# Tuning a helical minibinder against a Jannaschia methionine sulfoxide reductase

The target was a Jannaschia protein annotated as a peptide methionine sulfoxide reductase, possibly a single domain of it. The site lay mostly on beta strands, with a few loop residues, and mixed aromatic and aliphatic side chains with lysines and arginines.

Target sequence: MTSARAEAVAAALARLPLGAFRGRSQGRDWLVVRSTFAGGASEKLVARSLDGTGYVSLNLYRLEAGPRLKPCEMPAQRVADFLADLTVPGPPPVTRDGARSPRGRR

Starting binder, 81 residues long: SRLEIKRLEEEIKPLGVEIRALTRIIQKYMDKMIAATSRADGAEAARIEAKYVAQNHPLQTKVFMKELRIEKLEAEIAAQQ

Structure prediction before any mutation:
């Protein structure tokens, strides 16, 4: 079964880094691990909030008929909401000394 | 036919048994991962989680493939009714 929710989750996953990374979602900081298998045909994401109160886990399978979302013992909407709000911090700006000007500071 | 439906149901039965067995193993690994990462800092927790993901994902994929097979067999049963 594919759904708009499964499609949204698949798209959100595809924008994330592979491996372990930090992110922010739902007002908390998270440690996230994204893993792909079978050339990307399946993948898993696990996330834990750094304050120890939150946990998210899911698999996603990309079938010919479309993606299938399999949350790990939690509602699919919880997974979808987590991913919709997840942001990954960019690297710090390249040195401000080289780019600094009195009028261009923001 | 009733006989063909019975054959399809007999094919589903062992898949359900296998899914339940795999699910117990998967839950055991999940519980171990949760316990191990509770005590670890960020980099160590990520390493531990990656290890357990590598162990659990193939099992979860086997469950998913068996669920797909059951879905197909159930559709065949529905087509007979």
């Amino acid at each position: 079964m594919t759904s708009a929710r499964a499609e949204a989750v698949a798209a959100a996953l595809a924008r994330l880094p592979l491996g372990a990374f930090r992110g922010r979602s739902q007002g908390r900081d998270w440690l996230v691990v994204r893993s792909t298998f079978a050339g990307g045909a399946s993948e898993k994401l696990v996330a834990r909030s750094l304050d120890g109160t939150g946990y998210v886990s899911l698999n996603l399978y990309r079938l010919e008929a479309g993606p299938r979302l399999k949350p790990c013992e939690m509602p699919a909407q919880r997974v979808a909401d987590f991913l919709a709000d997840l942001t990954v911090p960019g690297p710090p700006p390249v040195t401000r000394d080289g780019a600094r000007s009195p009028r261009g500071r923001r | 036919s009733r006989l063909e439906i019975k054959r399809l149901e007999e094919e589903i039965k062992p898949l359900g048994v296998e899914i339940r067995a795999l699910t117990r193993i998967i839950q055991k690994y999940m519980d171990k991962m949760i316990a191990a990462t509770s005590r670890a800092d960020g980099a160590e927790a990520a390493r531990i989680e990656a290890k357990y993901v590598a162990q659990n994902h193939p099992l979860q994929t086997k469950v998913f493939m068996k669920e797909l097979r059951i879905e197909k067999l159930e559709a065949e049963i529905a087509a007979q009714q």

All structures here were modelled, and every verdict on binding is a prediction drawn from those models, not a measurement.

At the start, the binder's second helix supplied most of the contacts, running from target L31 and R48 past F37 and Y61 to R68. Its first helix rested against target Y55. Each mutant was made from the current lead, initially this starting design.

## 1. Q to D at position 60

Changing Q to D at position 60 made the modelled interaction much weaker. From the second helix, the glutamine had hydrogen bonded to target K44 and N59 and made a backbone hydrogen bond with Y61. The mutant could not be placed reliably on the target. Aspartate might seem a good partner for a lysine, but it is shorter and its side chain cannot donate a hydrogen bond, so it probably could not sustain this network.

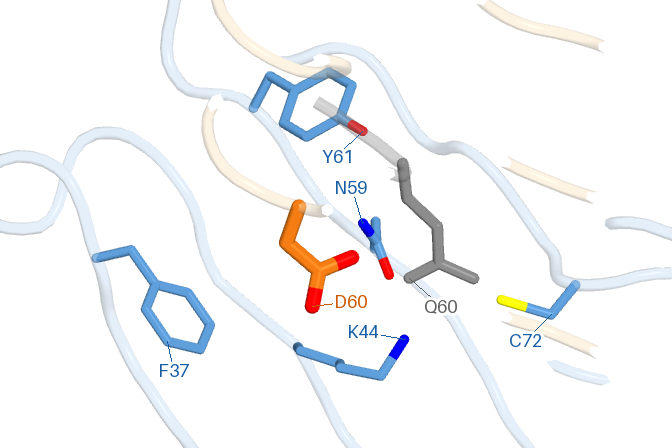
Q to D at position 60, with the old side chain in gray, the new one in orange, and target F37, K44, N59, Y61 and C72 in blue. These views use one predicted model apiece and draw its polar contacts as dashes; the discussion ignores those that don't recur across predictions.

## 2. A to K at position 46

The substitution of A to K at position 46 was computed to be unfavorable. The alanine, early in the second helix, had sat against target L31, whereas the lysine found no lasting partner. The binder shifted and lost packing against target Y55, R48 and F37. A long, charged side chain apparently fitted poorly beside the leucine.

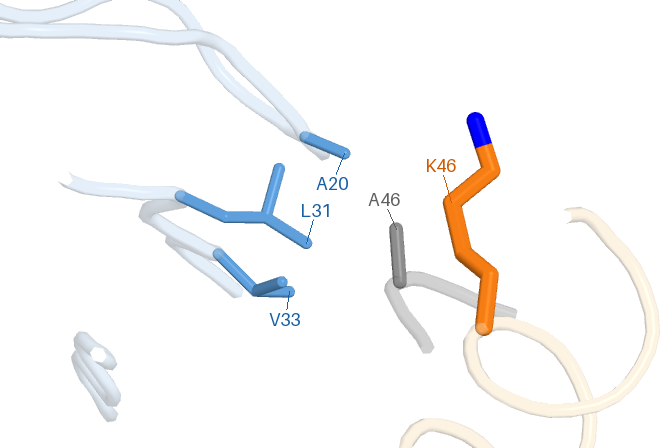
A to K at position 46, near target A20, L31 and V33.

## 3. F to Y at position 64

With F to Y at position 64, the modelled interface deteriorated sharply. This second-helix phenylalanine had nestled among target Y61, L63, R68 and K70, and with tyrosine no dependable binding arrangement emerged. The added hydroxyl may have lacked room, or been costly to bury.

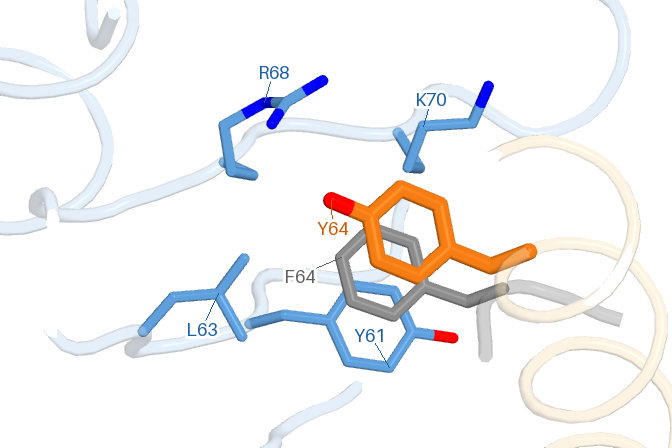
F to Y at position 64, among target Y61, L63, R68 and K70.

## 4. L to V at position 68

Going from L to V at position 68 was expected to reduce affinity. The leucine, a turn beyond binder F64, had packed against target L63, while valine only grazed R68, presumably for lack of reach. Farther away, binder M33 and E49 lost packing contacts, and H57 lost its hydrogen bond to target N59.

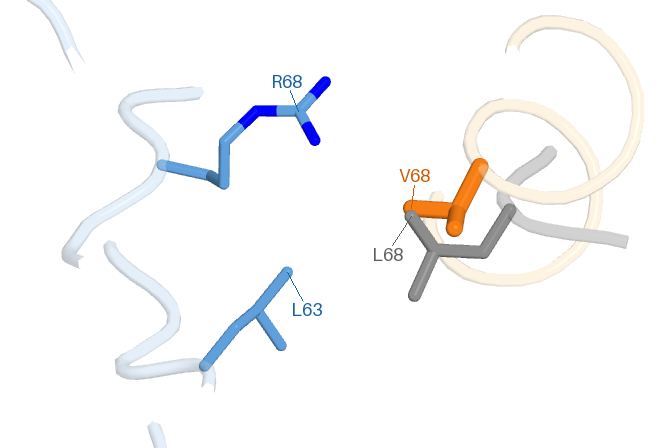
L to V at position 68, beside target L63 and R68.

## 5. E to K at position 9

The modelled interaction became much stronger with E to K at position 9, and this mutant became the current lead. Neither side chain at this first-helix position made a persistent contact with the target, so direct contacts did not explain the gain.

The packing changed elsewhere. Binder M30 and M33 left target Y55, M30 and I34 settled against target R48 and L50 respectively, and binder E49 traded packing on R48 for V33. The charge reversal may have acted indirectly, by altering the electrostatics within the binder and how its helices were presented.

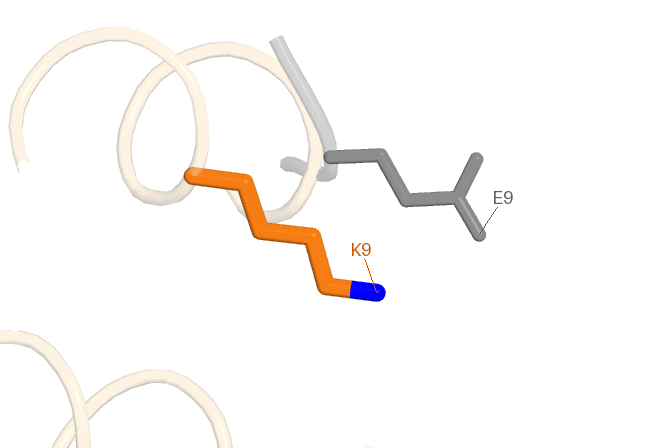
E to K at position 9, with the old binder superimposed on the new pose and no target residue near enough to draw.

## 6. E to Q at position 71

On the lead now carrying K9, E to Q at position 71 was computed to be highly unfavorable. The glutamate, late in the second helix, had formed a salt bridge with target R68, and the mutant had no convincing placement. Since glutamine is nearly the same size, the missing charge was the likely cause.

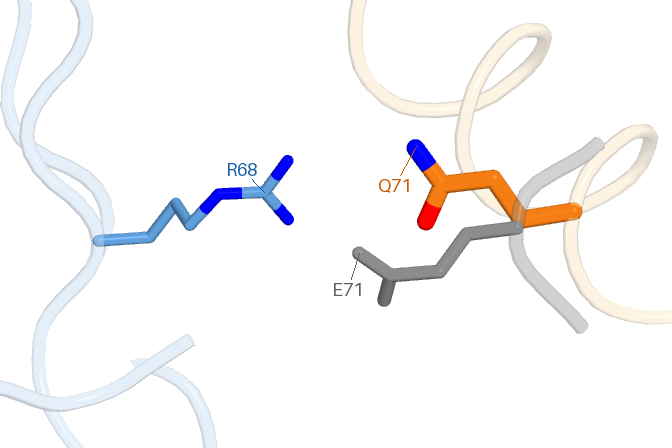
E to Q at position 71, opposite target R68.

## 7. V to S at position 53

A large drop in affinity was expected from V to S at position 53. On the second helix, valine had packed against target F37 and K44, but serine kept only K44. Binder M30 and I34 also lost their new contacts with target R48 and L50, although M33 returned to Y55. Serine probably offered too little nonpolar surface.

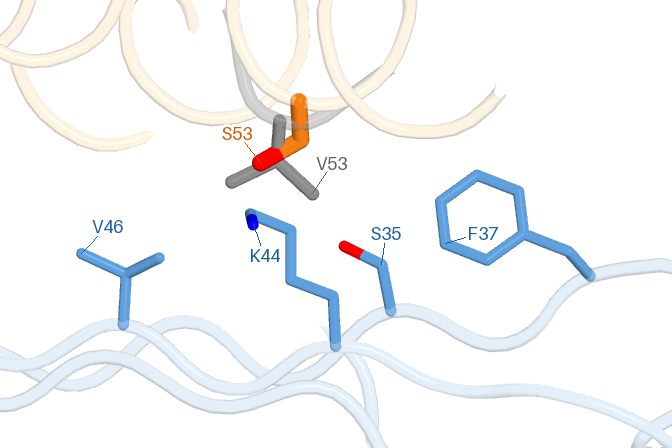
V to S at position 53, facing target S35, F37, K44 and V46.

## 8. F to I at position 64

The mutant with F to I at position 64 had a far weaker modelled interaction. Isoleucine lay against target F37 and K44, away from the ring's partners Y61, L63, R68 and K70, and binder H57 and Q60 lost their hydrogen bonds to target N59. Hydrophobicity alone seemed insufficient to hold the helix in place.

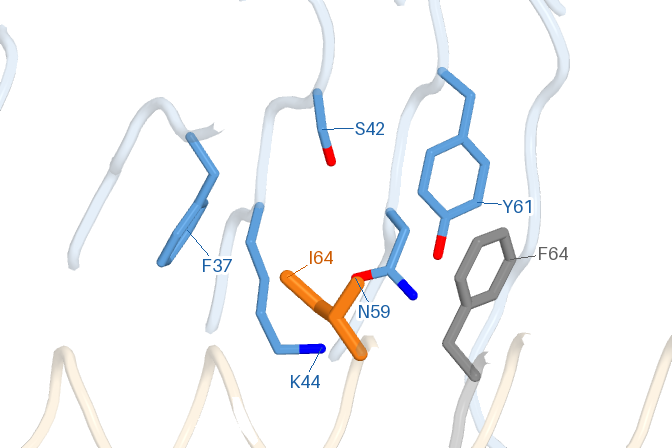
F to I at position 64, with target F37, S42, K44, N59 and Y61 and the old binder overlaid on the new pose.

## 9. F to D at position 64

The modelled interface deteriorated greatly on changing F to D at position 64. Aspartate still touched target Y61 and K70 and hydrogen bonded to N59 and Y61, but it gave up L63 and R68. Binder H57 also lost its hydrogen bonds to target S42 and N59. The new polar contacts apparently could not repay the loss of the ring and the disturbance around H57.

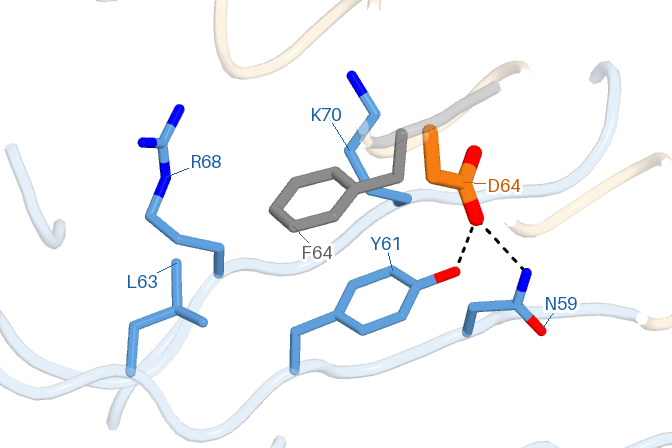
F to D at position 64, with target N59, Y61, L63, R68 and K70.

## 10. F to S at position 64

The substitution of F to S at position 64 was expected to reduce affinity severely. All of the ring's packing gave way to a hydrogen bond with target N59. The binder shifted, picking up contacts with target R22 and C72 while its H57 let go of S42 and N59. Serine was probably too small to anchor the helix.

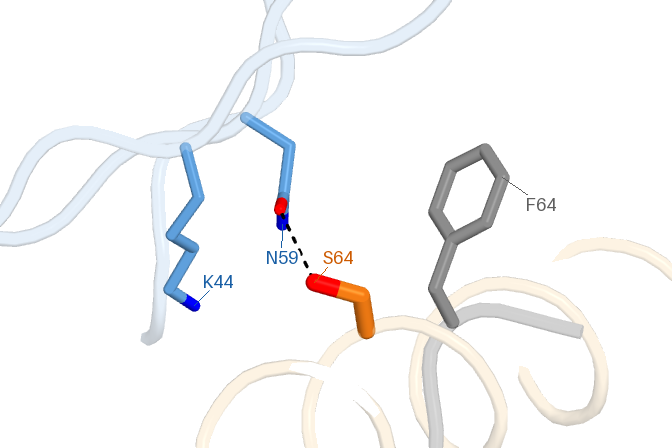
F to S at position 64, with target K44 and N59 and the old binder superimposed on the new pose.

## 11. V to Y at position 53

Changing V to Y at position 53 was computed to be strongly unfavorable. Tyrosine kept the contact with target K44 but exchanged F37 for V46. Together with the serine result, this suggested a preference for a compact, nonpolar side chain, although the modest change in contacts did not fully explain so large an effect.

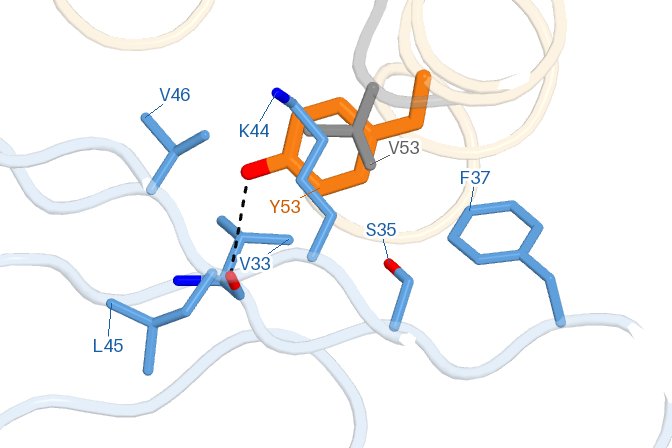
V to Y at position 53, near target V33, S35, F37, K44, L45 and V46.

## 12. E to N at position 49

Changing E to N at position 49 was expected to enhance affinity, and N49 joined K9 in the current lead. The second-helix glutamate had packed against target V33 and V46 and formed a salt bridge with R48. Asparagine merely brushed V33, and binder L68 lost its contact with target L63.

These losses did not explain the improvement. One possibility is that holding a carboxylate against the valines cost more in desolvation than the salt bridge returned.

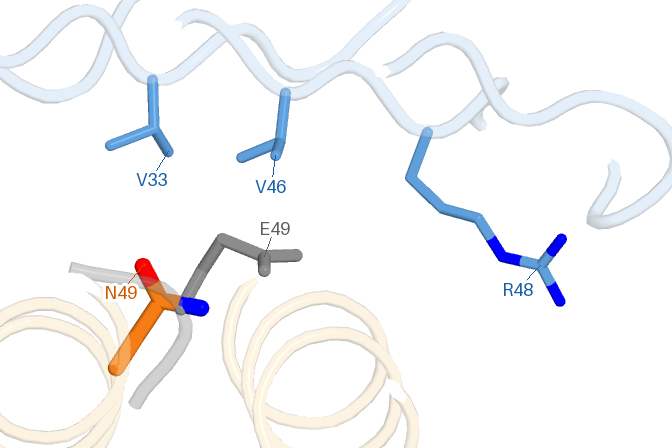
E to N at position 49, beside target V33, V46 and R48.

## 13. A to E at position 54

The modelled interaction grew much weaker with A to E at position 54. This second-helix alanine had only lightly touched target F37. Glutamate made no stable contact, and the binder adopted a different pose. A larger, charged group may have been hard to accommodate near that ring.

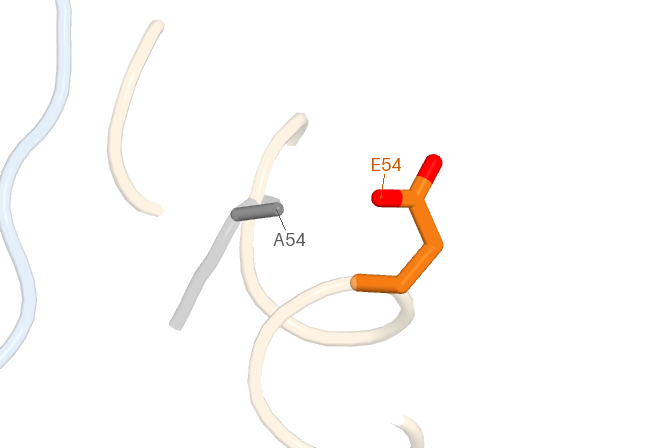
A to E at position 54, with the old binder overlaid on the new pose and no target residue close enough to show.

## 14. E to L at position 71

With E to L at position 71, the modelled interface deteriorated markedly. Leucine packed against target R68 but could not replace the salt bridge. The binder shifted, its first helix gaining contacts with target Y55 and V33 while its R20 lost a salt bridge to target E73. As with glutamine, the result pointed to a need for negative charge.

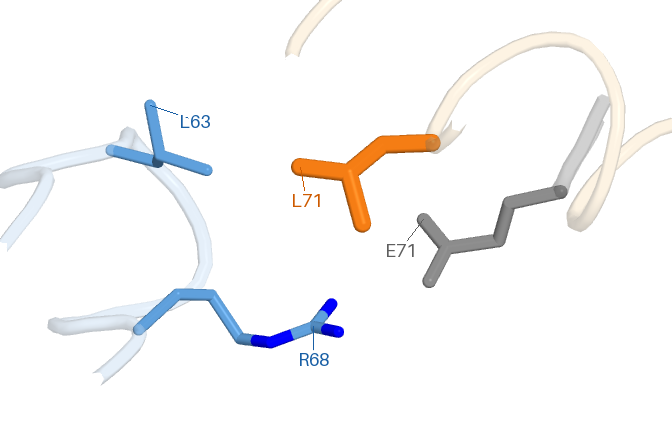
E to L at position 71, with target L63 and R68 and the old binder superimposed on the new pose.

## 15. F to V at position 64

A steep fall in affinity was predicted for F to V at position 64. Valine touched target S42 and Y61 but missed L63, R68 and K70. The binder shifted, and its V53 and Q60 lost their packing and hydrogen bond, respectively, with target K44. Like isoleucine, valine seemed a poor stand-in for a flat ring.

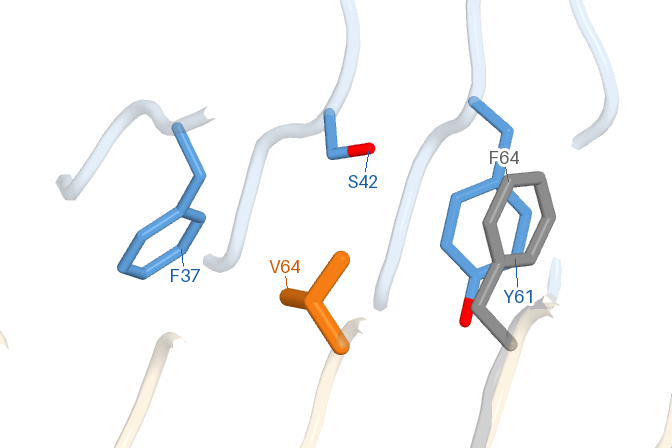
F to V at position 64, with target F37, S42 and Y61 and the old binder overlaid on the new pose.

## 16. F to D at position 64

Repeated on the lead containing N49, F to D at position 64 was computed to be unfavorable, though less severely than before. Aspartate again hydrogen bonded to target N59 and Y61 and packed against Y61 and K70, without reaching L63 or R68. Binder N56 gained a hydrogen bond to target K44, but H57 lost contact with N59 and Y61, suggesting much the same poor trade.

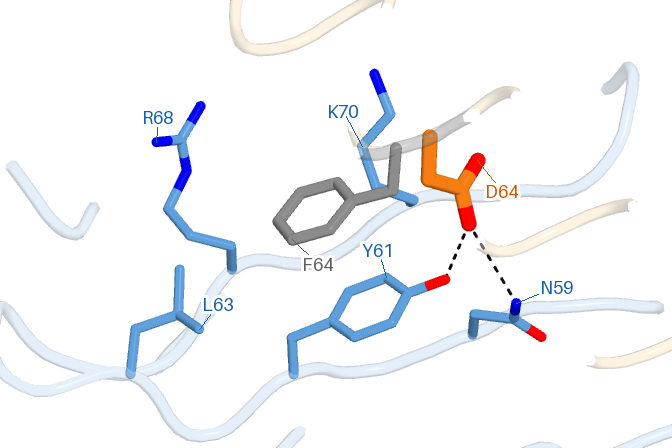
F to D at position 64 in the N49 background, with target N59, Y61, L63, R68 and K70.

## What the target wants from a binder

The best design combined E to K at position 9 with E to N at position 49, and its modelled interaction was much stronger than that of the starting design.

Final sequence: SRLEIKRLKEEIKPLGVEIRALTRIIQKYMDKMIAATSRADGAEAARINAKYVAQNHPLQTKVFMKELRIEKLEAEIAAQQ

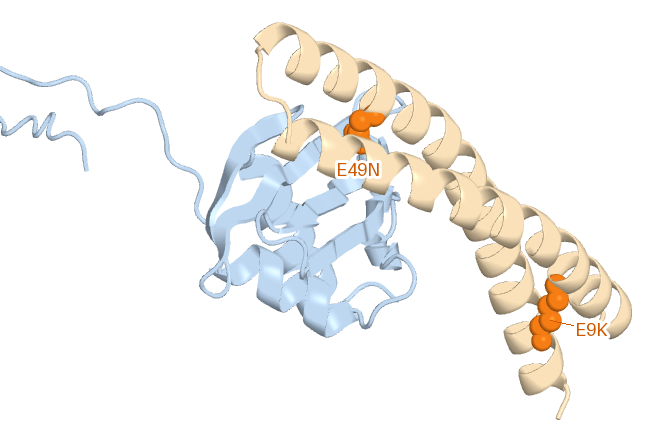
The final complex, with the target in pale blue, the binder in pale orange and the side chains that differ from the start as orange spheres.

Both helices contributed to the confidently predicted final interface. On the first, M30, M33 and I34 covered the patch around target L31, T23 and Q27 lay against Y55, and R20 and D31 paired with target E73 and R48. On the second, H57 and T61 hydrogen bonded around target S42, N59 and Y61, and E67 paired with K70. None of these binder positions was substituted, so their individual importance remained untested.

Among the tested positions, the predictions favor phenylalanine at 64 against target Y61, L63, R68 and K70, glutamine at 60 to bridge K44 and N59, a negative charge at 71 facing R68, and a compact nonpolar residue at 53. They also favor alanine at 46 and 54, leucine over valine at 68 and, for less clear reasons, lysine at 9 and asparagine at 49. They argue against putting long, charged side chains in place of those alanines, neutralizing position 71, or replacing F64, even with something as similar as tyrosine.